Minibinder variants against a Bacillota transcriptional repressor

Target, a transcriptional repressor from Bacillota: MVPLLSLDAIVQAVKARGLKITPQRLEILRVLAAAEEPLTAQEILRAVRATQPQVSLDTIYRNLALLTEQGLIGQVNLQNRESARYELQSEGRHHHHMVCLGCGKSFCVELCPSPLTTIRPREDPGFKVVGHAFEVYGYCSNCQ

Starting minibinder: MSVFDMMDEVFESAPDDEFYDAFYDFYEYLEEEYDGSPEERREAFDYFLYYADFYYRYYLRNQ

Predicted starting complex, target first:
């Protein structure tokens, strides 16, 4: 779990958007909070079924759509993967992805690059940094 | 529709001030009306108790 994304903070964010913390939403959020990479709906379903046997994929998609619409989770489209993947939205942490070009696994890395807020272009020293995005591509240890 | 899908719908539709009513209604459903296997009933009940404990801890400790 990301240290800045406690279960209490996630629950408050869900309530602030007018959603209830139903059993399935709780389990989806717990699964995504524990995940080291974005997950497909099928991977989420499989993980949730460890505690809620026979829950339907339709119900998972319905909850994922609601959580995505409200900004609680994000859909991630990776260059060499066709299936949509999902992860928690984090306001206070930088989430970047390292993608294995061999197996397609995505590894979420959290960077706290304090120097990035101090970067300024030479042409505009008053430039205000509000964010960044990048992906890193390579081969995991199993695909070398 | 699985018993876990029904559980989710029950608690989504229940008002916050009626959580215990929804809790006891679903418990009664599992005991009196659910016609699935005994194992599925026990699994649903075990998860149901976990969810109730989470809800209690969340609301009591944060209010």
């Amino acid at each position: 779990m990301v240290p800045l994304l406690s279960l209490d903070a996630i629950v408050q964010a869900v309530k602030a958007r007018g959603l209830k913390i139903t059993p399935q939403r709780l389990e989806i959020l717990r699964v995504l909070a524990a995940a080291e990479e974005p997950l497909t709906a099928q991977e989420i379903l499989r993980a949730v079924r460890a505690t809620q046997p026979q829950v339907s994929l339709d119900t998972i998609y319905r909850n994922l759509a609601l959580l995505t619409e409200q900004g609680l989770i994000g859909q991630v489209n990776l260059q060499n993967r066709e299936s949509a993947r999902y992860e928690l939205q984090s306001e206070g942490r930088h989430h970047h992805h390292m993608v294995c070009l061999g197996c397609g696994k995505s590894f979420c890395v959290e960077l706290c690059p304090s120097p990035l807020t101090t970067i300024r272009p030479r042409e505009d020293p008053g430039f205000k940094v509000v964010g960044h995005a990048f992906e890193v591509y390579g081969y995991c240890s199993n695909c070398q | 529709m699985s018993v876990f899908d029904m559980m989710d719908e029950v608690f989504e539709s229940a008002p916050d001030d009626e959580f215990y009513d929804a809790f006891y209604d679903f418990y009664e459903y599992l005991e009196e009306e659910y016609d699935g296997s005994p194992e599925e009933r026990r699994e649903a009940f075990d998860y149901f108790l976990y969810y109730a404990d989470f809800y209690y801890r969340y609301y009591l400790r944060n209010q």

All structures and outcomes here are computed predictions, and no affinity has been measured.

Variant 1. When E9I and Y51K are introduced, the predicted complex is far weaker, with no reliable pose. In the starting design, Y51 on binder helix 3 hydrogen-bonds to the target's I21 backbone and rests against T22 and P23, while E9 on helix 1 only grazes target R62. Losing the aromatic ring and its hydroxyl is the likelier cost. The starting design remains the baseline.

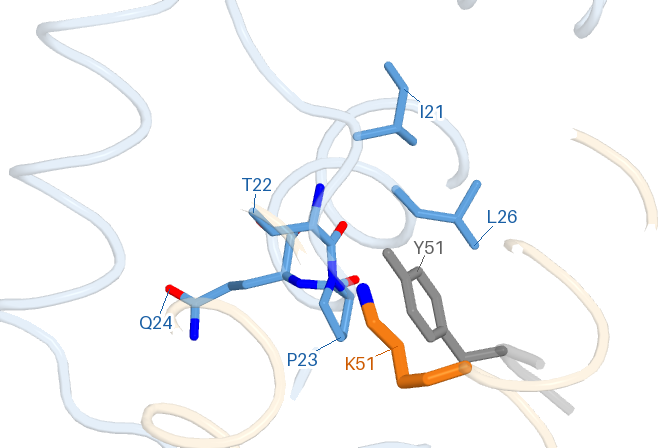
Y51K overlaid on the starting pose, with the old side chain gray, the new one orange, and target I21, T22, P23, Q24 and L26 blue. Dashes in these pictures mark polar contacts in a single prediction; some don't hold up in repeat predictions, and the text doesn't count them.

Variant 2. Status of E32N with F54V: predicted affinity improves over the baseline. F54 on helix 3 lies against target L7, V11, I21 and L26, whereas valine reaches only L7. Binder F11 and Y51 gain contacts and D16 forms a salt bridge with target K20, though binder F4 and M7 lose some packing. The smaller side chain may let its neighbours settle better. Position 32 on helix 2 makes no lasting target contact, but its contribution is not isolated. Both mutations enter the baseline.

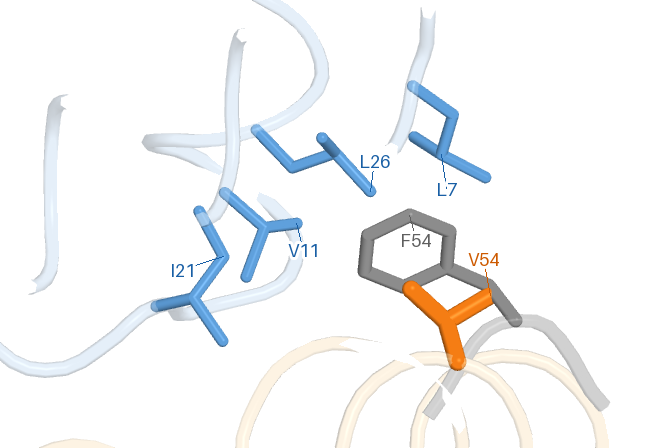
F54V beside target L7, V11, I21 and L26.

Variant 3. S2Q with F4N: a far worse binder in the prediction, with no dependable placement. Near the binder's N-terminus, S2 brushes target Q54 and F4 leans against it. Small, polar asparagine probably cannot replace the packing surface of the phenyl ring. Neither mutation is kept.

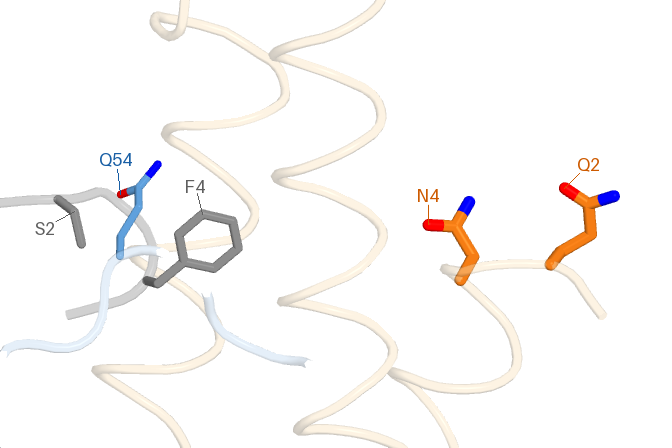
S2Q and F4N overlaid on the baseline pose near target Q54.

Variant 4. With Y59Q and N62F, the modelled complex is much weaker and its geometry uncertain. Y59, late in helix 3, contacts target V11, K15, K20 and I21, and its backbone hydrogen-bonds to K15. Binder N62 hardly reaches target Q12. Glutamine could keep a backbone bond, so the loss of the broad ring seems the more plausible cause.

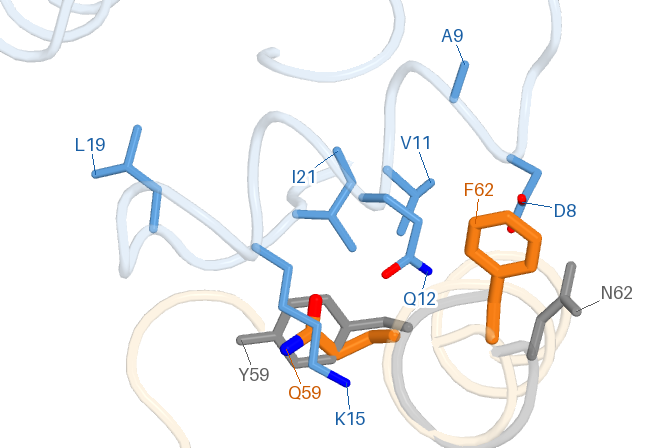
Y59Q and N62F overlaid on the baseline pose near target V11, Q12, K15 and I21.

Variant 5. Status of F11N with Y58Q: computed affinity falls sharply, and no credible pose emerges. Binder F11 covers target T22 and P23. Binder Y58 lies along target L7, D8 and V11, with a backbone hydrogen bond to Q12. Both mutations put amides against largely nonpolar surfaces, and either could explain the drop.

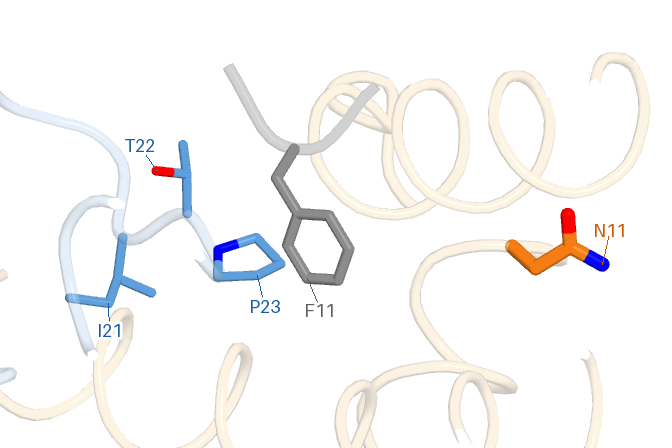
F11N overlaid on the baseline pose near target I21, T22 and P23.

Variant 6. D5N with N62Y: a much poorer predicted binder, without a trustworthy pose. D5 on helix 1 hydrogen-bonds to target Q24, while N62 in the binder's tail skims target Q12. Asparagine keeps the shape of aspartate but loses its charge and may accept that bond less well. The added bulk at position 62 could also interfere.

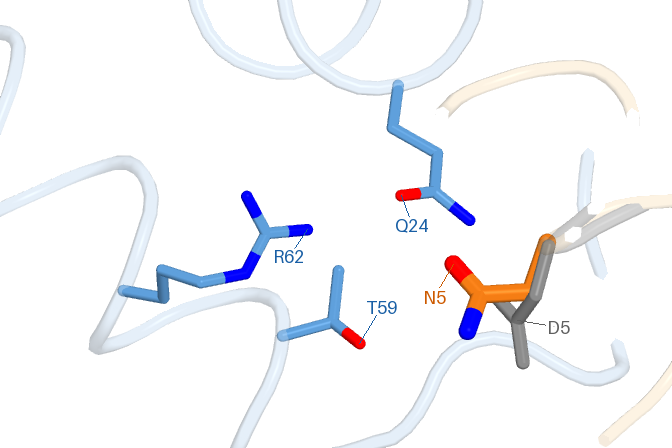
D5N overlaid on the baseline pose near target Q24, T59 and R62.

Variant 7. When D5L and Y47V are introduced, the computed complex is far weaker and cannot be placed reliably. Leucine cannot make the hydrogen bond from binder D5 to target Q24. On helix 3, valine is probably too short to reach target Q52 as Y47 does. The two effects cannot be separated.

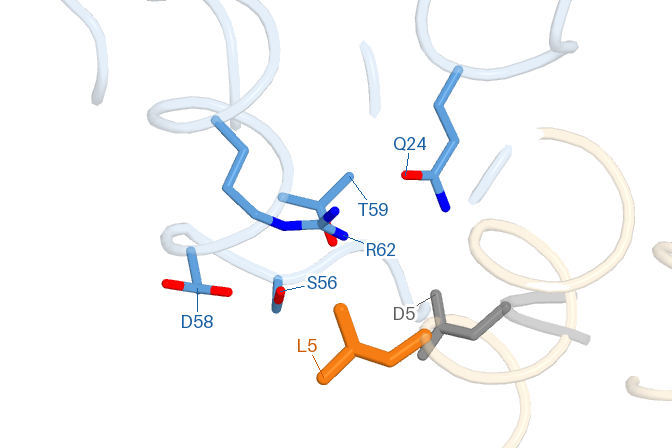
D5L with target Q24, S56, D58, T59 and R62.

Variant 8. Status of E12D with N62V: expected affinity is greatly diminished, and the pose is unresolved. E12 on helix 1 touches target T22 and forms a salt bridge with R25. Aspartate has the same charge but is one methylene shorter, so reach may matter. However, every replacement of binder N62 so far accompanies a large loss, despite its marginal contact with target Q12, so that position may share the blame.

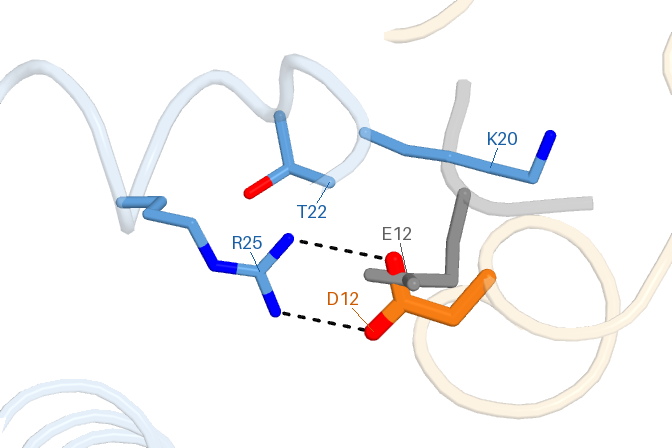
E12D with target K20, T22 and R25.

Variant 9. D16G with Y58M: a worse binder by prediction. Glycine removes the salt bridge from the binder's loop to target K20. Methionine at position 58 still meets target D8 and V11, but the L7 contact and the backbone bond to Q12 disappear. Binder S2 and F4 gain contacts, while D5 loses target Q24 and binder D8 and E12 lose packing against target T22. The gains apparently do not cover the losses.

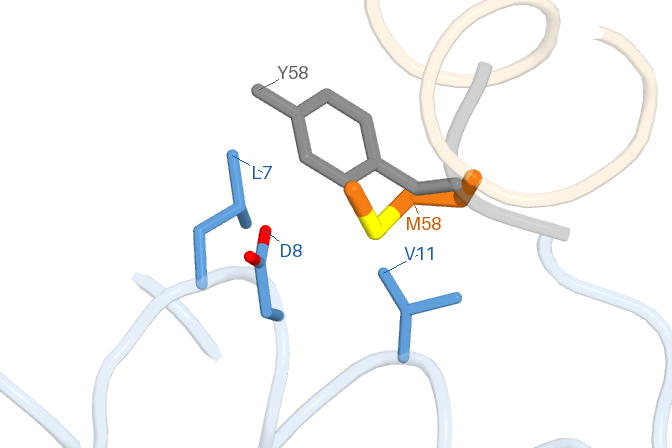
Y58M with target L7, D8 and V11.

Variant 10. With D8E and E12A, the predicted complex is much weaker and has no well-defined arrangement. Binder D8 hydrogen-bonds to target T22 and the Q24 backbone, a geometry that the longer glutamate may overshoot. Alanine at position 12 cannot form the salt bridge to target R25. Either change could loosen helix 1 from the target.

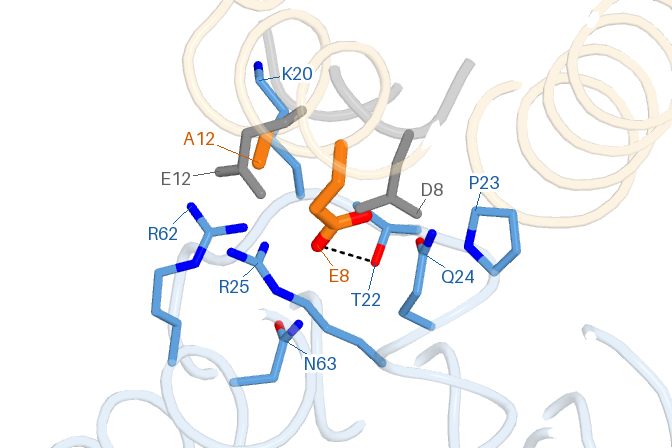
D8E and E12A with target T22, Q24, R25 and R62.

Variant 11. Status of D53E with Y55F: modelled affinity is diminished versus the baseline. On helix 3, position 53 has no persistent target contact in either form. Y55 rests on target I21, whereas phenylalanine, lacking the hydroxyl, meets K20. Binder F4 and M7 regain packing, but binder D8 and F11 lose theirs against target T22, and Y51 leaves target L26. This redistribution may account for the decline.

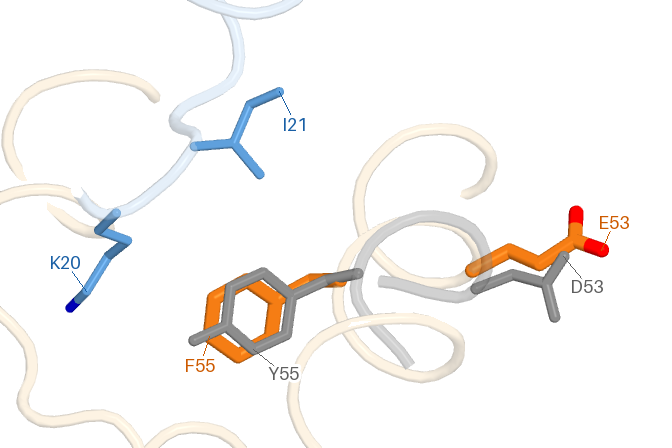
Y55F and D53E with target K20 and I21.

Variant 12. F11L with Y47Q: a far worse computed binder, with no convincing pose. Leucine stays hydrophobic but lacks the flat face that binder F11 presents to target T22 and P23. Glutamine removes the ring that binder Y47 sets against target Q52. Together with variants 5 and 7, this suggests a preference for aromatic residues here, though neither position is tested alone.

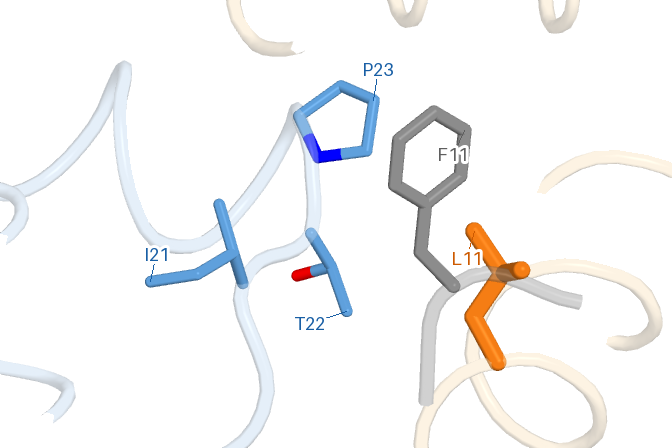
F11L with target I21, T22 and P23.

Variant 13. When E9I and A14V are introduced, the predicted complex is tighter, and the pose shifts. Local contacts explain little: I9 just brushes target R62, where E9 had no steady partner, and V14 in the loop keeps alanine's backbone hydrogen bond to target K20. The gain may come from the new position of helix 1, where binder D5 trades target Q24 for S56, and binder D8 leaves target T22 to bond with Q24 and T59. The tolerance of E9I here also points toward Y51K as the problem in variant 1. Both mutations join the baseline.

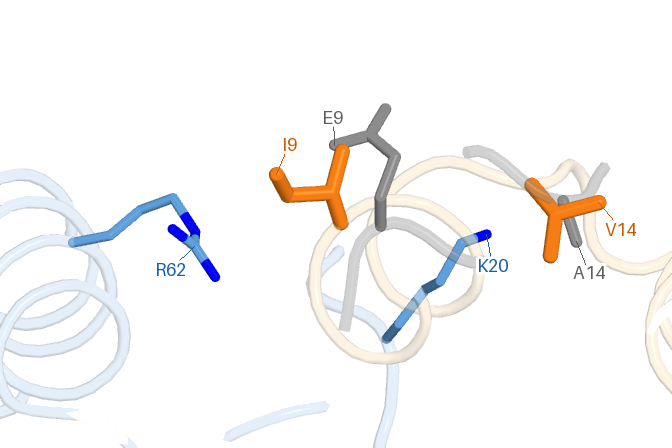
A14V and E9I near target K20 and R62, with the old binder overlaid on the new pose.

Variant 14. Status of Y47L with Y51N: predicted affinity drops steeply, and the binder moves. In the current baseline, both tyrosines hydrogen-bond to target Q24, with Y47 against target Q54 and V55, and Y51 against target T22 and P23. L47 holds no stable contact, and N51 only grazes P23. Binder D8 also loses its bonds to target Q24 and T59. The shorter side chains appear unable to supply tyrosine's combination of packing and polar reach.

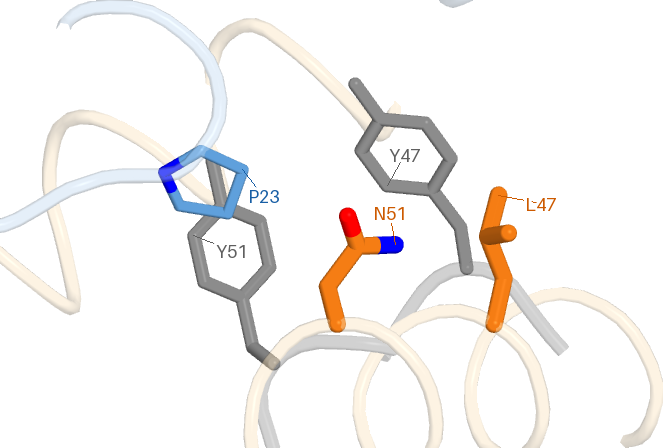
Y47L and Y51N near target P23, with the old binder overlaid on the new pose.

Variant 15. Y47F with Y50L: a much worse binder in the model. F47 contacts target Q24 and Q52 instead of Q54 and V55, and has no hydroxyl to bond with Q24. L50, a turn along helix 3, keeps target P23 but loses Q52 and tyrosine's hydrogen bond to the T51 backbone. On helix 1, D8 turns from target T59 to R62, and E12 loses its salt bridge to that arginine. Either missing hydroxyl could underlie this rearrangement.

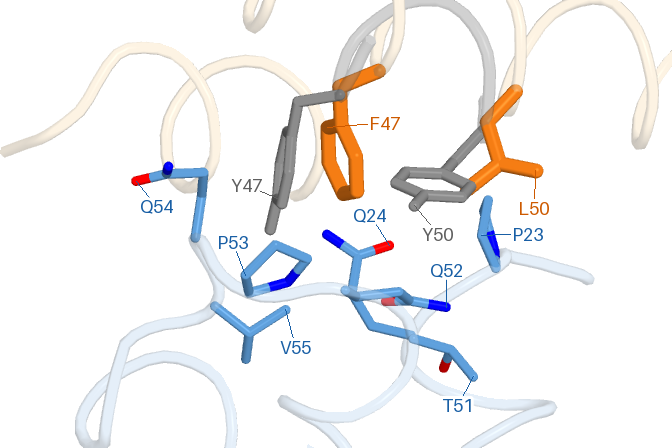
Y47F and Y50L with target P23, Q24, T51, Q52, Q54 and V55.

Variant 16. With S13N and Y50L, the computed complex is tighter. L50 gives up the bond to the target's T51 backbone but keeps both P23 and Q52, so a nonpolar side chain seems sufficient here. Binder position 13 loses only a faint contact with target K20. These contacts do not explain the gain itself. Since variant 15 shares Y50L, its large loss probably stems from Y47F. S13N and Y50L are carried forward.

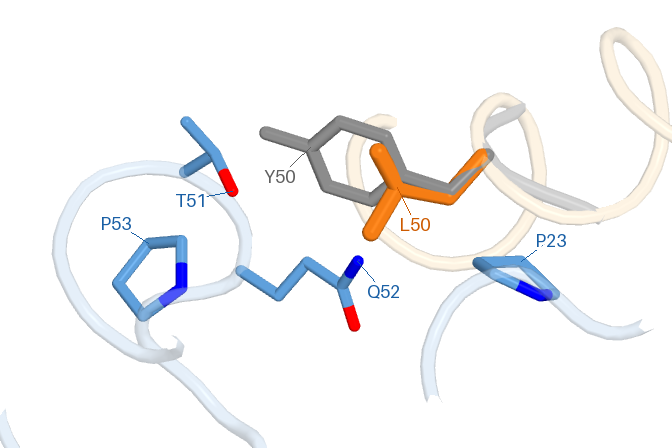
Y50L with target P23, T51, Q52 and P53.

Variant 17. Status of D8E with L50I: expected affinity is lower than the baseline's. I50 touches the same target residues as leucine, P23 and Q52. Binder E8 keeps target T59 and adds a salt bridge to R62, but loses the bond to Q24. Binder E12 gains a salt bridge with target R25, while bonds to target S56 and N63 and packing against V55 lapse. The extra charge pairs seem not to repay the disturbed hydrogen bonds, although isoleucine's different shape may also contribute.

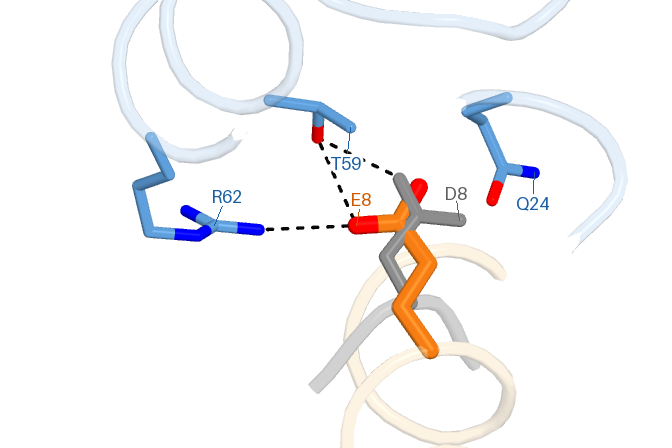
D8E with target Q24, T59 and R62.

Variant 18. Y51H with D53I: a far poorer predicted binder, in a shifted pose. H51 retains target P23 but loses T22 and the hydrogen bond to Q24, and binder D8 and Y47 lose their bonds to Q24 as well. Position 53 stays out of steady contact. Histidine is probably too short to sustain this network, in keeping with the losses that accompany lysine and asparagine at position 51. The baseline stands.

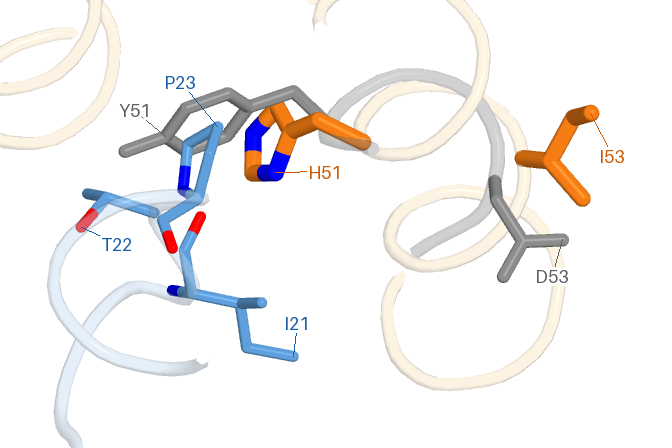
Y51H and D53I near target I21, T22 and P23, with the old binder overlaid on the new pose.

The best design is variant 16, which carries E9I, S13N, A14V, E32N, Y50L and F54V. It is predicted to bind far better than the start, with a confidently modelled interface.

Final sequence: MSVFDMMDIVFENVPDDEFYDAFYDFYEYLENEYDGSPEERREAFDYFLLYADVYYRYYLRNQ

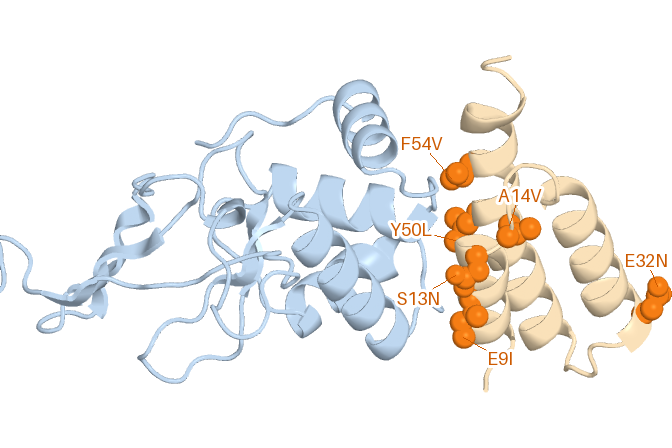
The final complex, with the target pale blue, the binder pale orange and the side chains that differ from the start as orange spheres.

The predictions favor a binder that surrounds target Q24 with hydrogen-bond partners and covers neighbouring I21, T22 and P23 with nonpolar surface. On binder helix 3, this means tyrosines at 47 and 51, each supplying a ring and a hydroxyl. Smaller aliphatic residues suit positions 50 and 54, with leucine against target P23 and Q52, and valine over I21 to P23. Further along, binder Y58 covers target V11, I21 and L26, and binder Y59 bonds to the I21 backbone.

On helix 1 and the following loop, the predictions favor acidic side chains of suitable length: D5 for target S56, D8 for target Q24 and T59, E12 for target R62 and N63, and D16 for target K20. Binder V14 also holds K20 through its backbone, and phenylalanines are favored at binder positions 4 and 11.

The changes to avoid, on these predictions, are removing the hydroxyls at 47 and 51, replacing the rings at 4, 11, 58 and 59, and neutralizing or resizing the acids that contact the target. Because every variant carries a pair of mutations, these single-position preferences remain inferences.